# Reading an antibody's interface with a Streptomyces STAS domain-containing protein

The surface this antibody Fv covers is a mostly helical patch on a STAS domain-containing protein from Streptomyces, where a tryptophan and several leucines lie between two aspartates.

Target sequence: MNIITTLDGPTARISPRGEIDFDALPPLRAAADALPPQVTDVQWDLSHTPFMDIAGLHLLFGPGSGPRHRTTVTGLRDQPLWLLLTAADVNPAVFDLARLLPDVPPARFRPAAA

Starting antibody: VH: QVQLQESGPGLVKPSETLSLTCTVSGFSVSIRLWHWVRQAPGKGLEWLGVIASGGVTLYNTPFTSRLTISVDTSKNQFSLKLSSVTAADTAVYYCARGIGGTFAHWGQGTLVTVSS VL: EIVLTQSPDFQSVTPKEKVTITCRASQSAGNNLHWYQQKPDQSPKLLIKHASTLQSGIPSRFSGSGSGTDFTLTINSLEAEDAATYYCQQSLSYPVTFGQGTKLEIK

Modelled complex:
């Protein structure tokens, strides 16, 4: 899986290319874990993710997305958005979309430092 | 007891915008998922799209360029706008509340005819 | 997209008979398959949710079964008021889709 990470101050944008399934979780979690300590906000850019299964819920709401980082999502395609909407409808306390989907325009981004 | 009621013009000219409002009583429009479904005369049901709390929307593929669903929490209403209509958009339009993927609560439906 | 195909399209049935309507999904819908009744000039009415769960207020003569790609709605002793069009609907995958409908008439 190709993953592009860019930084803008305390915000990191992680942009996976392809489907999110359980085989995708280890490299995606590794990308988040590799972020510099000053990063407090992680934005998942899913504009190149046409599909995700329940692994996407584990990525976005599971351990490792918790209190260390504020997690948001942008660029949702139709199928991943439907998954999130239906998950939140079943359990809104666990799948809190208000925190995940910002009302504010995306922050500026720059390539991750080498 | 949750009730939904569609309202809006029953006649719309081709190329214009179809605009409908669903008034919700007995439940807050800020909770759950709110859907629009239509049915052409003598035909089956077609899902148009959904709006969730915070204004998040998802539209069925054929309608992504023409459909806008919005919510007005102060009036406890959600609305549909469908632009550039043709005779193919003539249908009964239903609003519905979604729960767990089901539609247990529907409006009575309103016929919208697209005609010169 | 999950296409739902109902069978039959139309059926004329005698009261008190057992009626079976099928819904076949083009790919698995799991148990996220629901059944509706629609009478002329009325909105759809939810009968069965999640393949087999009877909606509150629906008579027990209605039942649902199946999972994956093959689903069945059963009316055990048909009553005159059951004359209607019946639709299946899946909610597993975007977009939400309905079957083409099965019209039941009472003879």
């Amino acid at each position: 899986m190709n993953i592009i990470t860019t930084l803008d101050g305390p915000t990191a944008r992680i942009s996976p290319r392809g489907e999110i399934d359980f085989d995708a979780l280890p490299p995606l979690r590794a990308a988040a874990d590799a972020l510099p300590p000053q990063v407090t906000d992680v934005q998942w850019d899913l504009s190149h993710t046409p599909f995700m299964d329940i692994a996407g819920l584990h990525l976005l709401f599971g351990p490792g997305s918790g209190p260390r980082h504020r997690t948001t999502v942008t660029g949702l395609r139709d199928q991943p958005l439907w998954l999130l909407l239906t998950a939140a409808d079943v359990n809104p306390a666990v799948f809190d979309l208000a925190r995940l989907l910002p009302d504010v325009p995306p922050a500026r981004f720059r390539p991750a430092a080498a | 007891q949750v009730q939904l009621q569609e309202s809006g013009p029953g006649l719309v000219k081709p190329s214009e915008t179809l605009s409908l409002t669903c008034t919700v009583s007995g439940f807050s429009v800020s909770i759950r998922l709110w859907h629009w479904v239509r049915q052409a005369p003598g035909k089956g049901l077609e899902w148009l799209g959904v709006i969730a709390s915070g204004g998040v929307t998802l539209y069925n593929t054929p309608f992504t360029s023409r459909l806008t669903i919005s919510v007005d929490t102060s009036k406890n209403q959600f609305s549909l706008k469908l632009s550039s209509v043709t005779a193919a958009d003539t249908a009964v339009y239903y609003c519905a509340r979604g729960i767990g993927g089901t539609f247990a609560h529907w409006g009575q439906g309103t016929l919208v005819t697209v005609s010169s | 997209e999950i296409v739902l195909t109902q069978s039959p399209d139309f059926q004329s049935v005698t009261p008190k008979e057992k009626v079976t309507i099928t819904c076949r999904a083009s790919q698995s819908a799991g148990n996220n398959l629901h059944w509706y009744q629609q009478k002329p000039d009325q909105s759809p009415k939810l009968l069965i949710k999640h393949a087999s769960t009877l909606q509150s207020g629906i008579p027990s003569r209605f039942s649902g079964s199946g999972s994956g790609t093959d689903f069945t709605l059963t009316i055990n002793s048909l009553e005159a008021e059951d004359a209607a069009t019946y639709y299946c609907q899946q909610s597993l995958s975007y977009p939400v889709t309905f079957g083409q409908g099965t019209k039941l008439e009472i003879k």

Every structure here, like every gain, loss or neutral result, is a computed estimate rather than a measurement. Antibody residues carry HC (heavy chain) or LC (light chain), and residues without a prefix belong to the target. Numbering runs sequentially along each chain.

At the start, HC His35, HC Leu58, LC Tyr94 and LC Val96 surround Trp82, which hydrogen-bonds to the backbone of LC Ser91. Further along the helix, Asp89 meets HC Arg32, HC Leu33 and HC Gly100. Each mutant is compared with the parent sequence, meaning the best design so far.

## 1. What does LC p.Tyr94His do?

The modelled interface improves, and this mutant becomes the parent sequence. In CDR-L3, tyrosine rests against Asp78 and Trp82 and hydrogen-bonds to Asp78. Histidine keeps both neighbours without that bond, so its smaller ring may simply fit better.

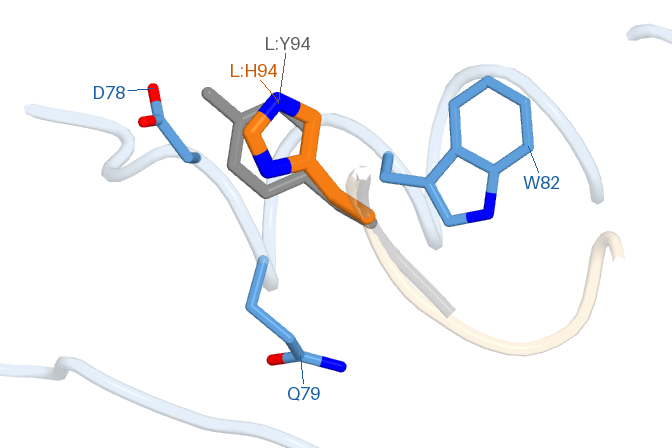
LC p.Tyr94His, with the old side chain in gray, the new one in orange, and target residues Asp78, Gln79 and Trp82 in blue. Dashes in these pictures mark polar contacts in a single prediction; the text counts only contacts that most of the models share.

## 2. How do HC p.His35Phe and HC p.Val50Leu fare together?

The pair is predicted to be neutral and is not kept. HC Phe35 in CDR-H1 meets Trp82 as histidine does. In CDR-H2, HC Leu50 presses on Trp82, which valine only grazes, but HC Leu58 loses Leu85. Gain and loss may cancel.

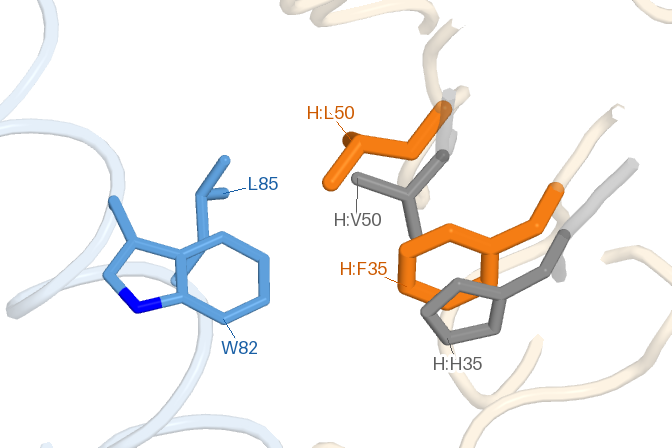
HC p.His35Phe and HC p.Val50Leu beside Trp82 and Leu85.

## 3. What follows from HC p.Arg32Gly with HC p.Ile99Glu?

Predicted affinity is about the same, so the parent sequence stays. Glycine in CDR-H1 gives up arginine's salt bridge to Asp89 and its hydrogen bond to that residue's backbone. HC residue 99, in CDR-H3, only brushes Asp89 in either form. The contacts do not explain why the loss costs so little.

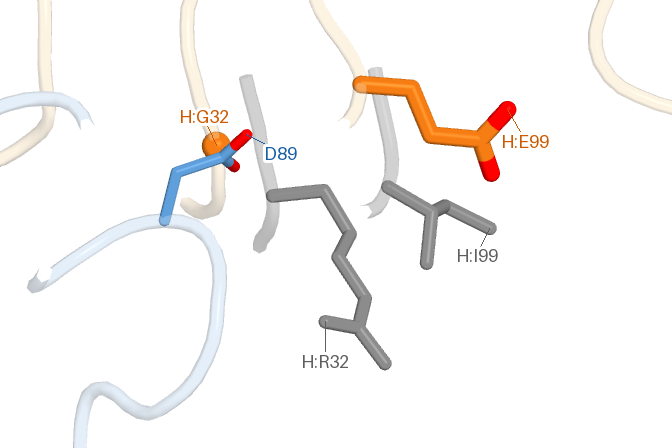
HC p.Arg32Gly and HC p.Ile99Glu near Asp89.

## 4. What happens with HC p.Val56Ile and HC p.Leu58Ser?

The modelled interface deteriorates sharply, and the mutant is dropped. In the parent's CDR-H2, HC Val56 touches Leu81, while HC Leu58 spans Asp78, Leu81, Trp82 and Leu85. The mutant cannot be placed reliably on the target. A small, polar serine probably cannot replace leucine's broad hydrophobic contact, though it is not tested alone.

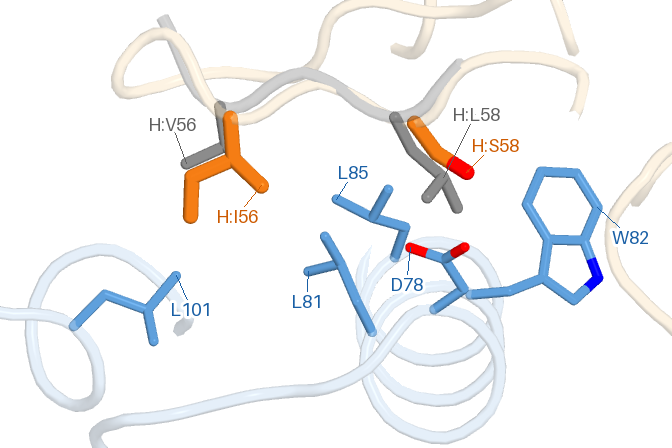
HC p.Val56Ile and HC p.Leu58Ser laid onto the parent's pose, with Asp78, Leu81, Trp82, Leu85 and Leu101.

## 5. Does LC p.Leu92Asp change the prediction?

It is predicted to be tolerated, without a gain, and is not carried forward. Leucine and aspartate both skim Trp82 from CDR-L3, suggesting a position peripheral enough to accept a charge.

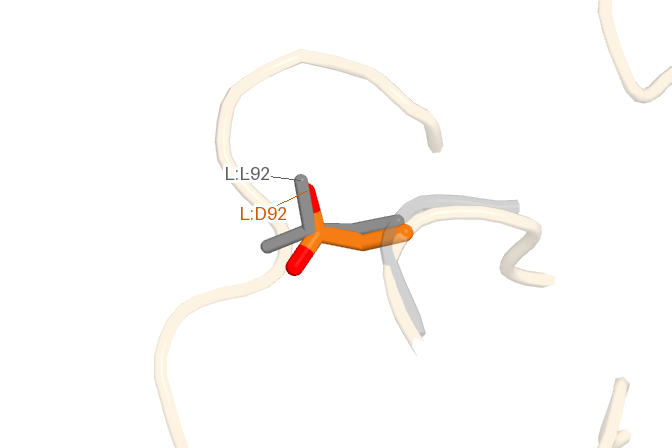
LC p.Leu92Asp, with no target residue close enough to draw.

## 6. What is the effect of LC p.Val96Pro?

This substitution is predicted to be beneficial and is kept. Like valine, proline lies against Trp82, but the antibody shifts: HC Leu33 gains Thr86, framework residue HC Trp47 reaches Trp82, and HC Val56 gains Leu85. Proline's constrained ring may shape CDR-L3 so that the heavy chain sits more snugly.

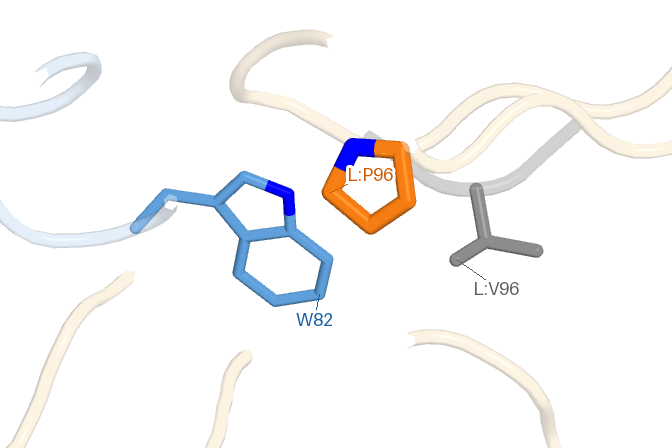
LC p.Val96Pro beside Trp82.

## 7. How does HC p.Ser53Arg with LC p.Leu92Ala compare?

Predicted affinity is higher, and both substitutions join the parent sequence. At this stage, HC residue 53 in CDR-H2 has no consistent target contact as serine or arginine. LC residue 92 stays at the fringe of Gln79 and Trp82. These contacts leave the gain unexplained, and neither substitution can claim it alone.

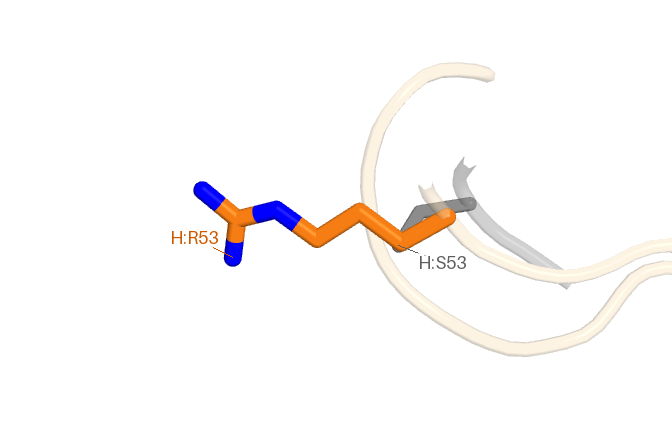
HC p.Ser53Arg, with no target residue within drawing range.

## 8. What comes of HC p.Arg32Ser plus HC p.Gly100Ala?

The combination is predicted to be deleterious and is set aside. Serine loses arginine's salt bridge and hydrogen bond to Asp89. In CDR-H3, alanine keeps glycine's backbone hydrogen bond to Asp89, but the pose moves and HC Leu33 leaves Thr86. Either substitution could contribute.

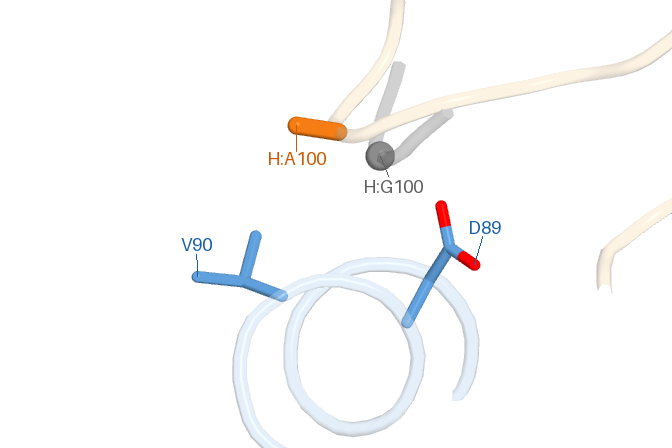
HC p.Gly100Ala near Asp89 and Val90, with the parent laid onto the new pose.

## 9. Where do HC p.Gly100Ser and LC p.His94Asn lead?

Predicted affinity is far lower, so the parent sequence stands. LC His94 now contacts Asp78, Gln79 and Trp82, whereas asparagine retains only Trp82. HC Ser100 preserves the backbone bond to Asp89, yet the antibody shifts, parting HC Leu33 from Thr86 and HC Trp47 from Trp82. Both the missing ring and the added CDR-H3 side chain may disturb the fit.

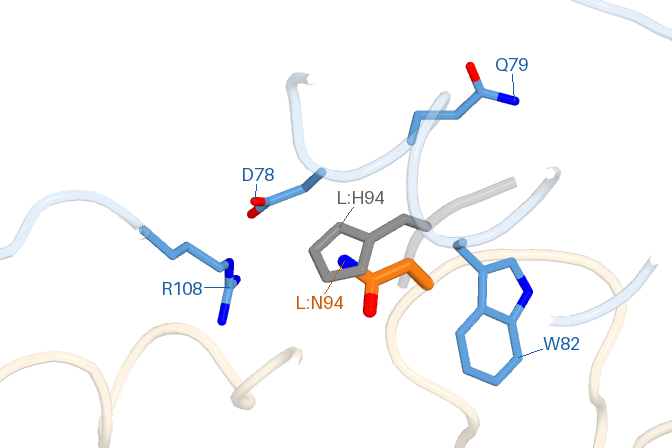
LC p.His94Asn with Asp78, Gln79, Trp82 and Arg108.

## 10. What if HC p.Val56Ile accompanies HC p.Ile99Glu?

Together they are predicted to be advantageous, and both are retained. Isoleucine keeps Leu81 and Leu85 and also reaches Val104, while glutamate only grazes Asp89 and Val90. HC Arg32 trades its hydrogen bond to the Asp89 backbone for packing against that residue, and HC Leu58 loses Leu85.

Isoleucine's extra carbon plausibly suits this hydrophobic patch, although its effect is not isolated. Its acceptance here also points to HC Ser58 as the likelier problem in mutant 4.

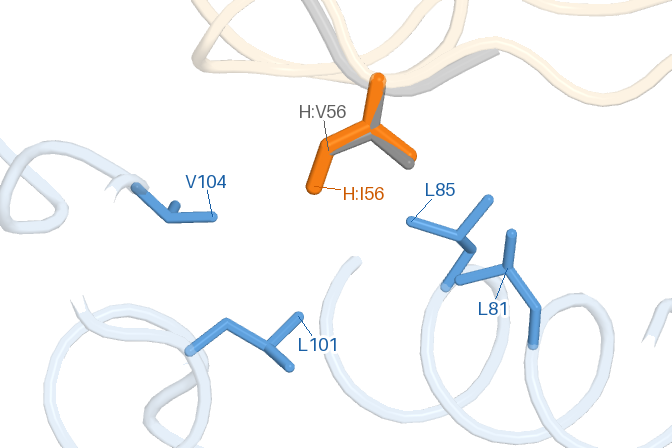
HC p.Val56Ile among Leu81, Leu85, Leu101 and Val104, with the parent laid onto the new pose.

## 11. How does the interface respond to HC p.His35Trp?

The substitution is predicted to be severely damaging and is discarded. Both side chains lie against Trp82, so the contacts alone give no reason. The pocket may have room for a single ring, as with histidine or the phenylalanine of mutant 2, but not for tryptophan's fused pair.

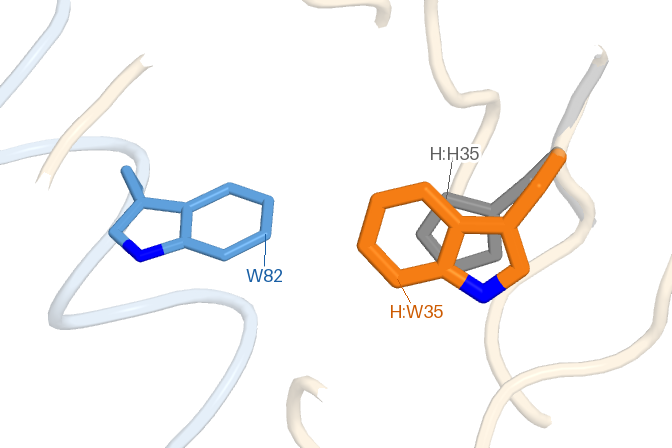
HC p.His35Trp beside Trp82, with the parent overlaid on the new pose.

## 12. What does HC p.Gly100Ala do alone?

The modelled interface deteriorates, and glycine stays. The backbone bond to Asp89 survives, but the pose shifts, HC Arg32 stops packing against Asp89, and HC Leu33 loses Thr86. Even a methyl group seems hard to accommodate, which could account for mutant 8 as well.

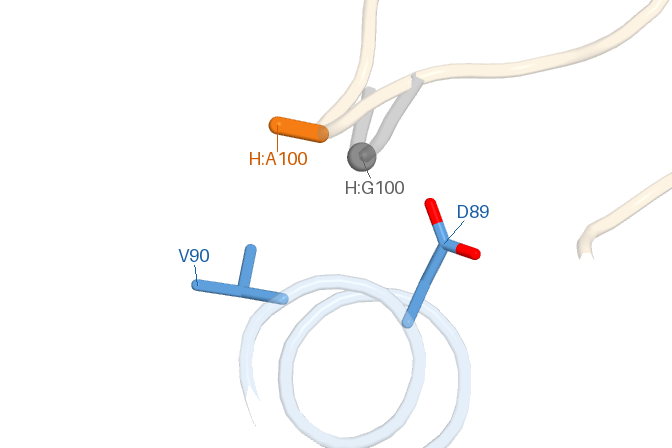
HC p.Gly100Ala with Asp89 and Val90, the parent overlaid on the new pose.

## 13. How do HC p.His35Val and LC p.His94Gln perform?

They are predicted to be strongly deleterious, and neither is kept. HC Val35 loses histidine's contact with Trp82, whereas LC Gln94 still meets Asp78, Gln79 and Trp82. As the pose moves, HC Arg32 reverts from packing against Asp89 to bonding with its backbone. A gap beside Trp82 is a plausible cause, but glutamine may share the blame.

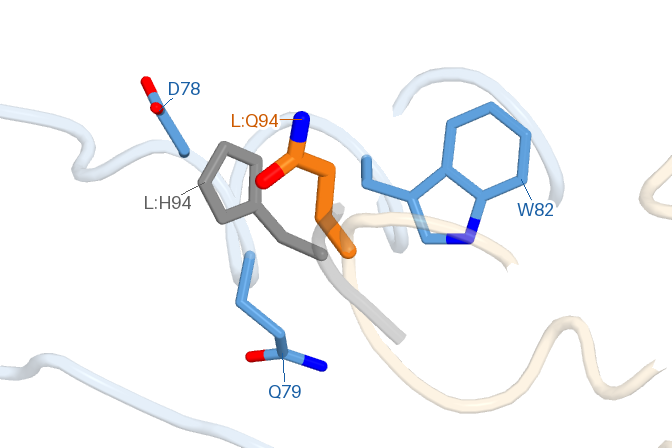
LC p.His94Gln beside Asp78, Gln79 and Trp82.

## 14. What is predicted for HC p.Gly100Gln?

Predicted affinity is lower, leaving the parent sequence in place. Glutamine keeps the backbone bond to Asp89 and adds contact with Val90, and HC Leu58 regains Leu85. However, the shifted pose loses packing between HC Arg32 and Asp89, HC Leu33 and Thr86, and HC Ile56 and Leu85. A side chain here again appears to unseat other contacts.

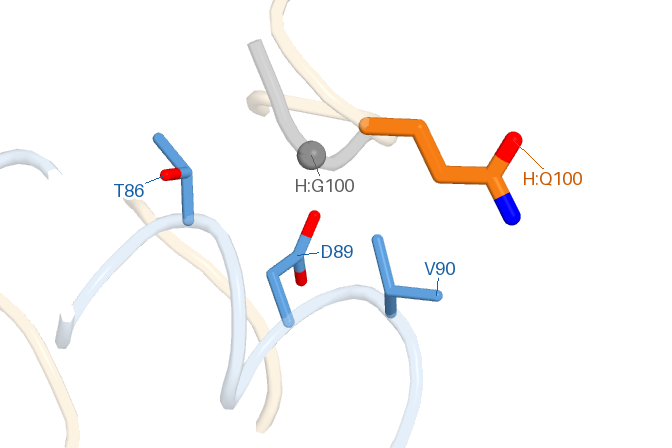
HC p.Gly100Gln near Thr86, Asp89 and Val90.

## 15. What results from HC p.Phe27Leu?

The modelled interface holds about level, and the substitution is not adopted. Neither side chain at this CDR-H1 position has a stable target contact, which may explain the tolerance, although the pose moves and HC Arg32 no longer packs against Asp89.

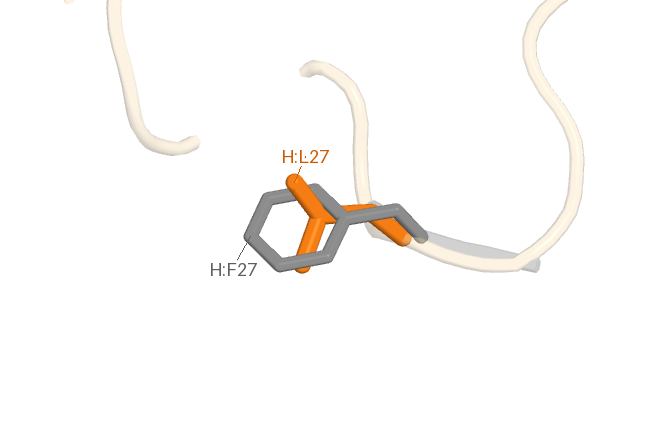
HC p.Phe27Leu, with the parent laid onto the new pose and no target residue near enough to draw.

## Which design comes out best?

Mutant 10 does, with a confidently predicted interface that ranks far above the starting one. It carries HC p.Ser53Arg, HC p.Val56Ile, HC p.Ile99Glu, LC p.Leu92Ala, LC p.Tyr94His and LC p.Val96Pro. In its model, HC Arg53 does reach a target loop, hydrogen-bonding to the Pro105 backbone and resting against Ala107.

Final antibody: VH: QVQLQESGPGLVKPSETLSLTCTVSGFSVSIRLWHWVRQAPGKGLEWLGVIARGGITLYNTPFTSRLTISVDTSKNQFSLKLSSVTAADTAVYYCARGEGGTFAHWGQGTLVTVSS VL: EIVLTQSPDFQSVTPKEKVTITCRASQSAGNNLHWYQQKPDQSPKLLIKHASTLQSGIPSRFSGSGSGTDFTLTINSLEAEDAATYYCQQSASHPPTFGQGTKLEIK

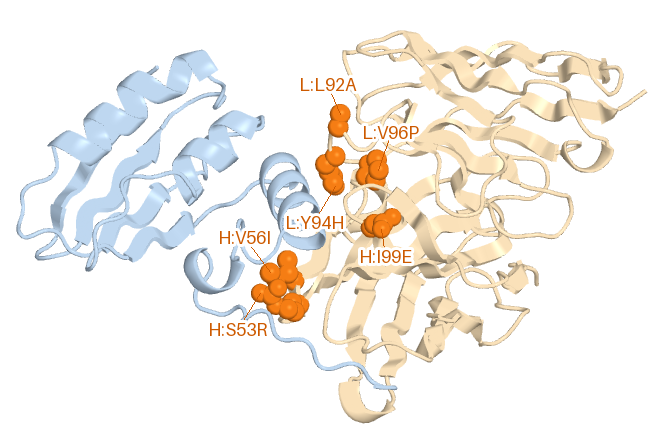
The final complex, with the target in pale blue, the antibody in pale orange, and side chains that differ from the start as orange spheres.

## What does this target want from a binder?

The predictions favor a close-fitting pocket around Trp82, lined by HC His35, HC Trp47, HC Leu58, LC His94 and LC Pro96, with a backbone hydrogen bond from LC Ser91. Of these, LC His94 and LC Pro96 each bring a predicted gain as single substitutions. Nearby, aliphatic side chains at HC positions 33, 56 and 58 suit the patch formed by Leu81, Leu85 and Val104.

At Asp89, the models favor a backbone hydrogen bond from HC Gly100, with no side chain at that position. HC Arg32 adds a salt bridge, although one double mutant loses it at no clear predicted cost.

The predictions argue against replacing HC Gly100 or putting tryptophan at HC position 35. On evidence from paired substitutions only, they also discourage valine at HC position 35, serine at HC position 58, and asparagine or glutamine at LC position 94.